The target is toxin ParE1/3/4 from Sphingomonas jinjuensis.

Target sequence: MPDVRLSTAAEQDLRDIRNFSKQRFGVAVTRTYLLGLRSIVAGLRSRPQAGIAEDDLAAGLRSIGYRSHRVYFLPGTTETLVVRILLHAQDKSRLTDV

Starting minibinder sequence: MSYHERLAMEMHDEYGRVHHLATRKGMDAEEAVRQLREVRDSIVRRAKEARKTANPEEKKSYSKLIAAAKEYYEKYAASVRRHAERRRRAQ

This is the structural model for those sequences.
Amino acid sequence: MPDVRLSTAAEQDLRDIRNFSKQRFGVAVTRTYLLGLRSIVAGLRSRPQAGIAEDDLAAGLRSIGYRSHRVYFLPGTTETLVVRILLHAQDKSRLTDV
Amino acid sequence: MSYHERLAMEMHDEYGRVHHLATRKGMDAEEAVRQLREVRDSIVRRAKEARKTANPEEKKSYSKLIAAAKEYYEKYAASVRRHAERRRRAQ
């Protein structure tokens, strides 16, 4: 099974989620939330075709939801790359930068 | 988990569910906004009620949750309407 890797941007997204959530909801909510989110990411190792297709945003891109966030990832033969982890309500123009 | 923490997680689940229905499953945008408002109002009402008898530290947590529920409602409602607008223009 291909390994799952977080891009630099997705790692930063997780740090931002931690800080944002801790400020609003406290440490315990944040810990529980991030554990669930990391579990979704880890599950992509055995299910790289999970979630929904996002080909309109980028060829081969997929996404899977977790509560308020959506994980965007690219399945590949050697790895599954998590590209971003964004709030549902966030403007997705950042995924299609030109 | 404490009650204010369970409310926070419920809020995340419910806002996410309604947003998914509106942007991926064809739910009418204004119906979705109405449901988002109902989630906000339910979380705010329950947090205010629990805050009345909470200790001082938990009162702060409930106040933050109330503010977050309102903040997230505005973000989600705007996103749902923006998505509906883009779809109309793409027709």

All structures here are computed models, and the binding outcomes drawn from them are predictions rather than measurements.

## Mutant 1: His12 and Tyr72

The binder takes leucine in place of His12 and alanine in place of Tyr72, which is predicted to impair binding severely. On helix 1, leucine keeps histidine's target neighbors, Phe25, Tyr33 and Ser68, but can hydrogen-bond to Ser68 only through its backbone. On helix 3, alanine loses the tyrosine ring's contact with target Phe20 and Phe25. Either change could be responsible, and the starting design remains the baseline.

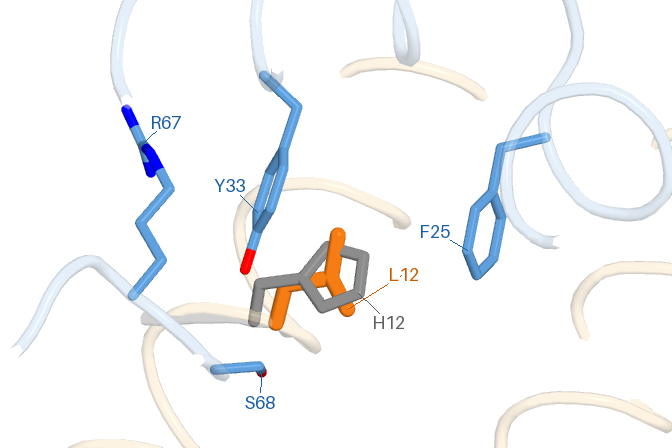
Leucine (orange) in place of binder His12 (gray), with target Phe25, Tyr33, Arg67 and Ser68 in blue. Dashes in these pictures mark polar contacts in a single prediction; the text counts only contacts that most of the models share.

## Mutant 2: Met1 and Glu71

Lysine in place of Met1, with histidine in place of Glu71, is predicted to impair binding greatly. The lysine settles against target Thr32, which methionine only grazed. On helix 3, histidine gives up glutamate's salt bridge to target Arg24. Losing that negative charge is a plausible cause, though the substitutions are not tested separately.

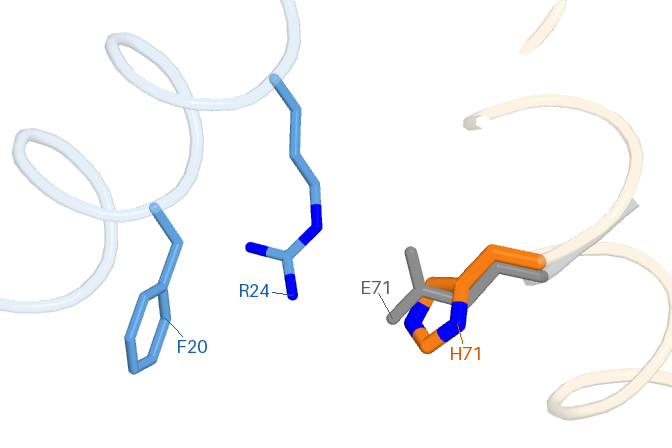
Histidine in place of binder Glu71, with target Phe20 and Arg24.

## Mutant 3: Asp13

On its own, leucine in place of Asp13 is predicted to impair binding severely. This helix 1 aspartate lies against target Arg67 and forms a salt bridge with it. Leucine offers no charge, and the mutant cannot be placed reliably on the target, suggesting that the pairing helps anchor the helix.

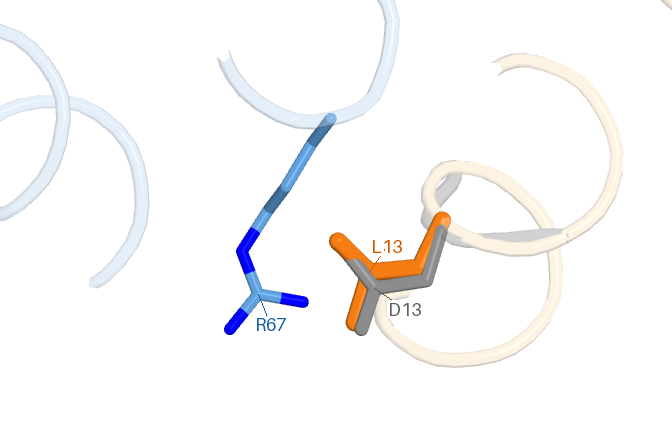
Leucine in place of binder Asp13, overlaid on the baseline pose, with target Arg67.

## Mutant 4: Ala8

Valine in place of Ala8 is predicted to improve binding. Both residues sit on helix 1 against target Phe25 and Val29, and valine's extra methyl groups probably fill this hydrophobic patch better. Nearby, binder His4 now meets target Phe25, and binder Glu5 hydrogen-bonds to target Thr32. Binder Met9 reaches target Val29 but loses a backbone hydrogen bond to target Arg67. Val8 joins the baseline.

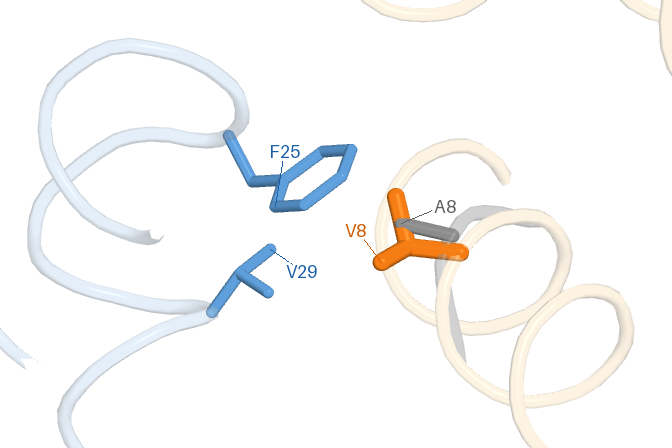
Valine in place of binder Ala8, with target Phe25 and Val29.

## Mutant 5: Glu71

Putting arginine in place of Glu71 is predicted to impair binding greatly. The glutamate paired with target Arg24, so the reversal would bring two positive charges together. Repulsion is a reasonable inference, but the model gives no dependable arrangement to inspect.

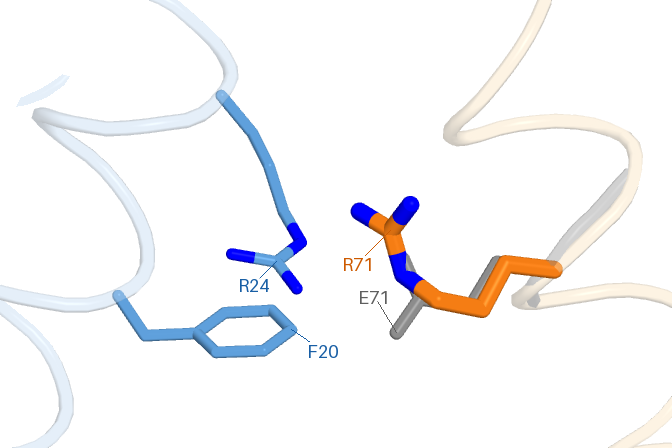
Arginine in place of binder Glu71, overlaid on the baseline pose, with target Phe20 and Arg24.

## Mutant 6: binder Arg24 and Lys64

Together, leucine in place of the binder's own Arg24 and histidine in place of Lys64 are predicted to impair binding. Leucine, on helix 1, still rests on target Ile52 and removes a like charge near target Arg70, but sacrifices the salt bridge to target Glu54. On helix 3, lysine hydrogen-bonded to the backbone of target Gln23 and lay against target Arg24, whereas histidine only brushes them. The lost interactions apparently outweigh any relief from repulsion.

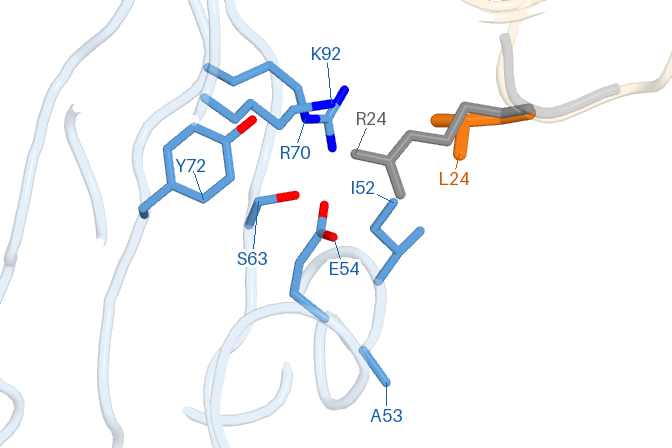
Leucine in place of binder Arg24, with target residues including Ile52, Glu54 and Arg70.

## Mutant 7: binder Arg24 and Ala68

This mutant has phenylalanine in place of Arg24 and tryptophan in place of Ala68, a pair predicted to impair binding severely. No reliable complex emerges, so only the old contacts offer clues. Phenylalanine cannot form the salt bridge to target Glu54, and tryptophan may be too bulky where alanine fits against target Phe25.

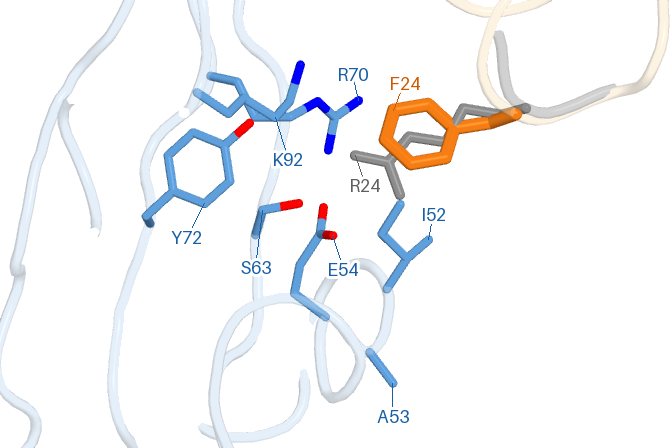
Phenylalanine in place of binder Arg24, overlaid on the baseline pose, near target Ile52, Glu54 and Arg70.

## Mutant 8: His20 and Arg86

Predicted binding is about the same with alanine in place of His20 and threonine in place of Arg86. The histidine only skimmed target Arg70, while the arginine, late in helix 3, formed a salt bridge with target Asp91. Neither replacement keeps a steady contact, so that bridge appears dispensable. The baseline stays as it is.

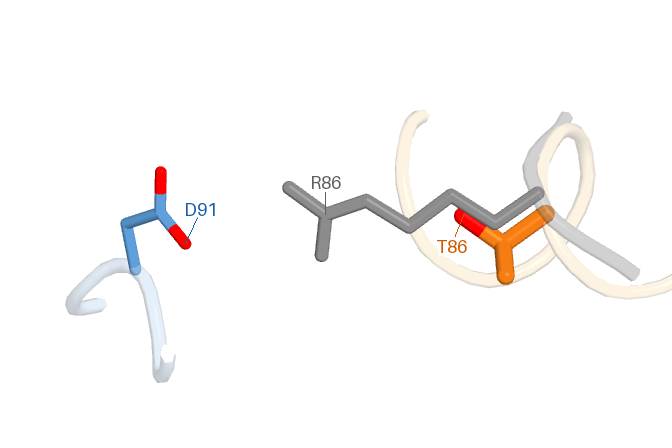
Threonine in place of binder Arg86, with target Asp91.

## Mutant 9: binder Tyr72 and Tyr76

Phenylalanine in place of both Tyr72 and Tyr76 is predicted to improve binding. Each helix 3 ring loses only its hydroxyl. Phe72 stays against target Phe20. Phe76 gives up hydrogen bonding to target Ser68, keeps target His88 and Ala89, and gains target Leu87.

Meanwhile, binder His12 leaves target Phe25, meets target Arg67 and forms a backbone-to-backbone hydrogen bond with Ser68. Better nonpolar packing and this rearrangement may explain the gain, though neither substitution can be credited alone. Both enter the baseline alongside Val8.

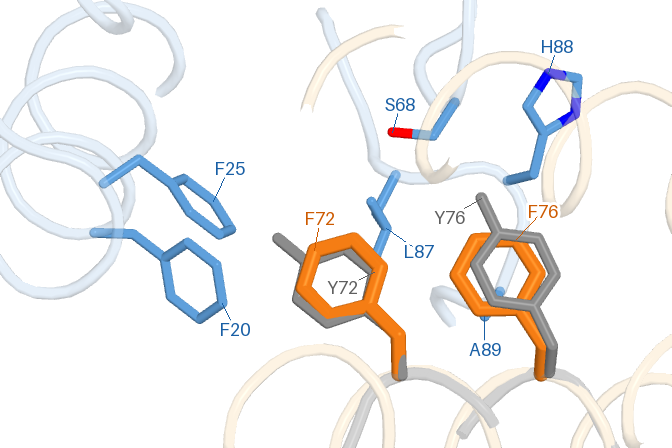
Phenylalanine in place of binder Tyr72 and Tyr76, with target Phe20, Phe25, Ser68, Leu87, His88 and Ala89.

## Mutant 10: His19

Glutamine in place of His19 leaves predicted binding essentially unchanged. From helix 1, histidine touched target His88 and Ala89, while glutamine keeps only His88. The ring seems unnecessary here, but the substitution is not carried forward.

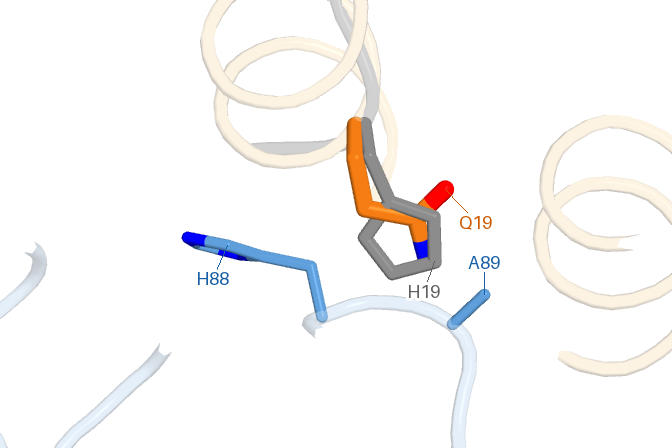
Glutamine in place of binder His19, with target His88 and Ala89.

## Mutant 11: Leu65

With phenylalanine in place of Leu65, little change in binding is predicted. Leucine only grazed target Arg24 and Phe25. The new ring rests against Phe25, as binder Phe72 now does too. However, binder Glu5 loses its hydrogen bond to target Thr32, and binder Glu71 leaves target Phe20. Gains and losses may cancel, and the baseline keeps leucine.

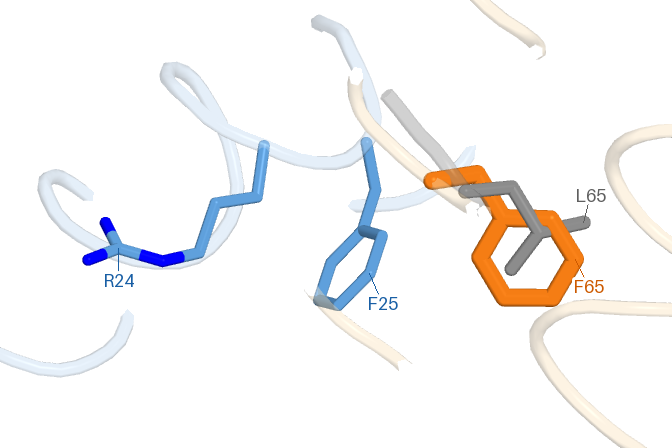
Phenylalanine in place of binder Leu65, with target Arg24 and Phe25.

## Mutant 12: Glu5 and Glu71

Asparagine in place of Glu5, combined with isoleucine in place of Glu71, is predicted to impair binding. The shorter asparagine still touches target Val29 but loses the hydrogen bond to target Thr32. Isoleucine retains neither the contact with target Phe20 nor the salt bridge to target Arg24. Both sites lose interactions and a negative charge, so either could contribute.

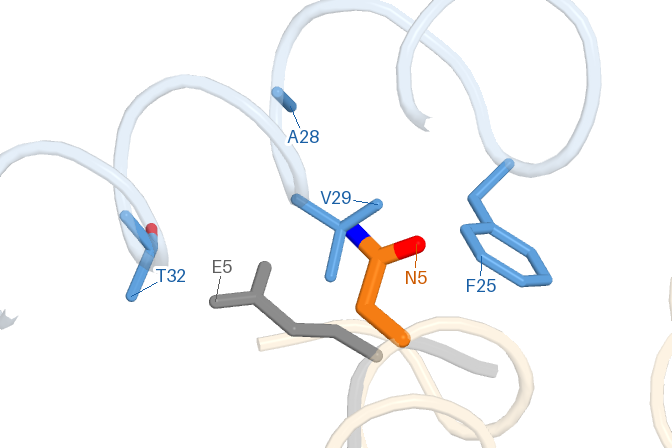
Asparagine in place of binder Glu5, with target Phe25, Ala28, Val29 and Thr32.

## Mutant 13: His4 and Phe76

Introducing arginine in place of His4 and glutamate in place of Phe76 is predicted to impair binding greatly. Arginine trades packing against target Phe25 for a hydrogen bond to its backbone. Glutamate touches and hydrogen-bonds to target His88 but loses target Leu87 and Ala89. The salt bridge from binder Asp13 to target Arg67 also disappears. The new polar contacts seem to compensate poorly for these losses.

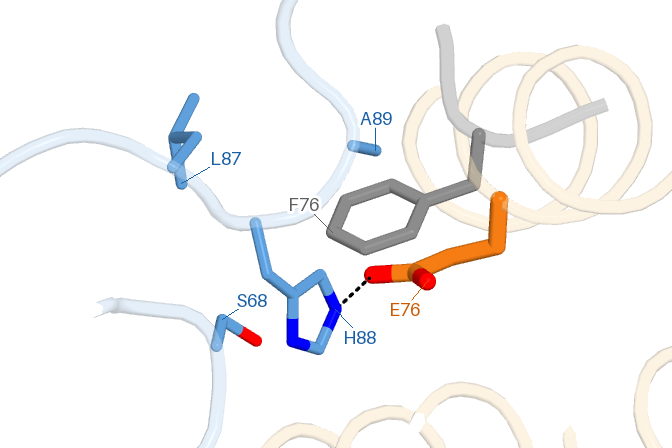
Glutamate in place of binder Phe76, with target Ser68, Leu87, His88 and Ala89.

## Mutant 14: Glu5 and Ser79

Tyrosine in place of Glu5 and aspartate in place of Ser79 are jointly predicted to impair binding. Tyrosine lies against target Val29 and Thr32 without glutamate's hydrogen bond. Aspartate, on helix 3, gains a salt bridge to target Lys92 but loses serine's hydrogen bond to the backbone of target Ala89. One or both hydrogen bonds may be worth more than the added charge pair.

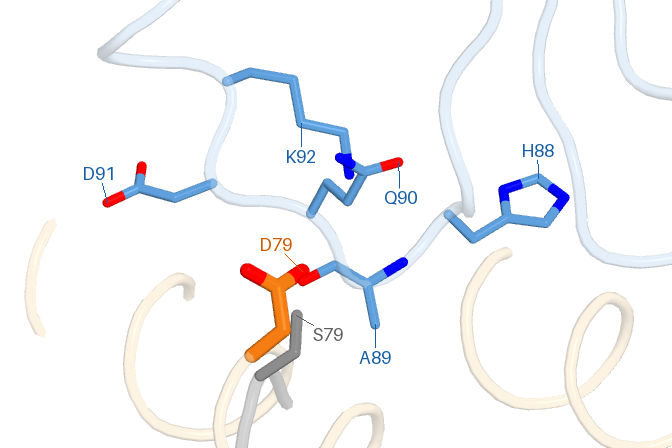
Aspartate in place of binder Ser79, with target residues including Ala89, Asp91 and Lys92.

## Mutant 15: Glu71

Aspartate in place of Glu71 is predicted to leave binding much as it was. The shorter acid has no steady contact with target Phe20 or Arg24, so the direct salt bridge appears optional. Since the mutants carrying histidine, arginine or isoleucine here all fare worse, negative charge near target Arg24 may be what matters, although of those only arginine is tested alone. The baseline retains glutamate.

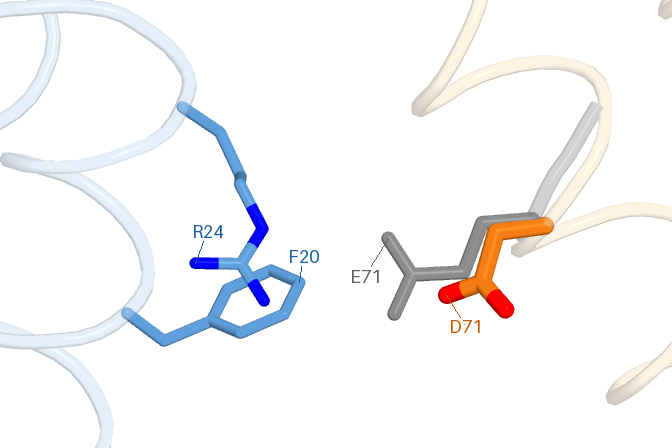
Aspartate in place of binder Glu71, with target Phe20 and Arg24.

## Mutant 16: His12 and His19

Proline in place of His12, along with asparagine in place of His19, is predicted to impair binding severely. His12 nestled among target Tyr33, Arg67 and Ser68, hydrogen-bonding to Ser68 through both backbone and side chain, while His19 touched target His88 and Ala89. The mutant's placement is too uncertain to read contacts from. Proline lacks a backbone amide hydrogen and may distort helix 1, making it the likelier cause, though asparagine could contribute.

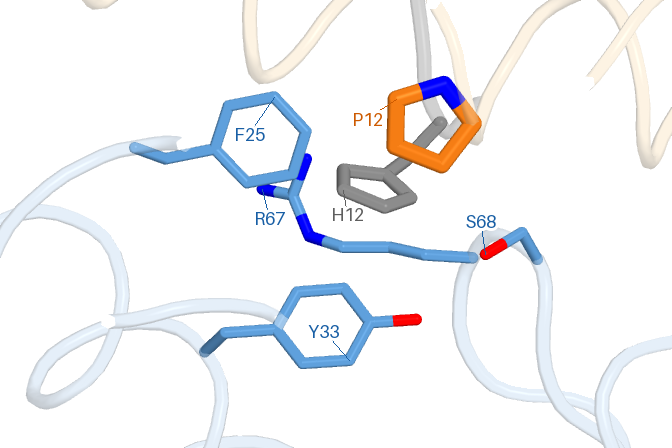
Proline in place of binder His12, overlaid on the baseline pose, with target Phe25, Tyr33, Arg67 and Ser68.

## The resulting design

The best design is mutant 9, with valine in place of Ala8 and phenylalanine in place of Tyr72 and Tyr76. Its interface is modeled with confidence, and it is predicted to bind far better than the starting design.

Final sequence: MSYHERLVMEMHDEYGRVHHLATRKGMDAEEAVRQLREVRDSIVRRAKEARKTANPEEKKSYSKLIAAAKEFYEKFAASVRRHAERRRRAQ

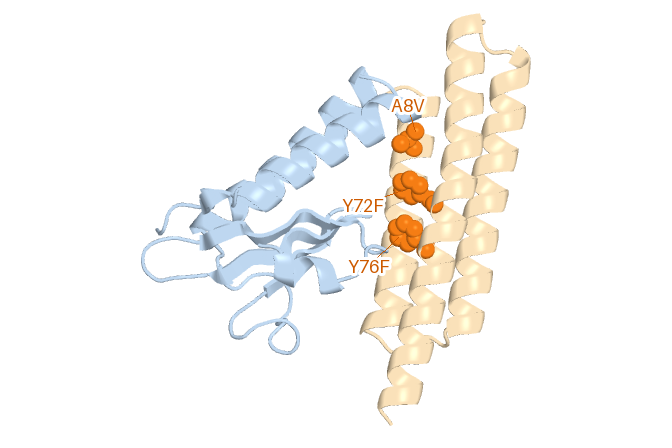
The final complex, with the target pale blue, the binder pale orange and the side chains that differ from the start as orange spheres.

## What this target wants

The predictions favor hydrophobic side chains from binder helices 1 and 3: valine at position 8 against target Phe25 and Val29, and phenylalanines at 72 and 76 against target Phe20 and the stretch from Leu87 to Ala89, respectively.

Around these, they favor aspartate at binder position 13 for target Arg67 and an acid at 71 near target Arg24. Paired substitutions give less certain support for keeping binder His12 at target Ser68, binder Arg24 at target Glu54, binder Glu5 at target Thr32 and binder Ser79 at target Ala89. Binder positions 19, 20, 65 and 86 each tolerate a replacement without predicted gain.

The predictions argue most directly against leucine at binder position 13 and arginine at 71. More tentatively, they discourage proline at 12, great bulk at 68, removing the ring at 72 and an acid at 76.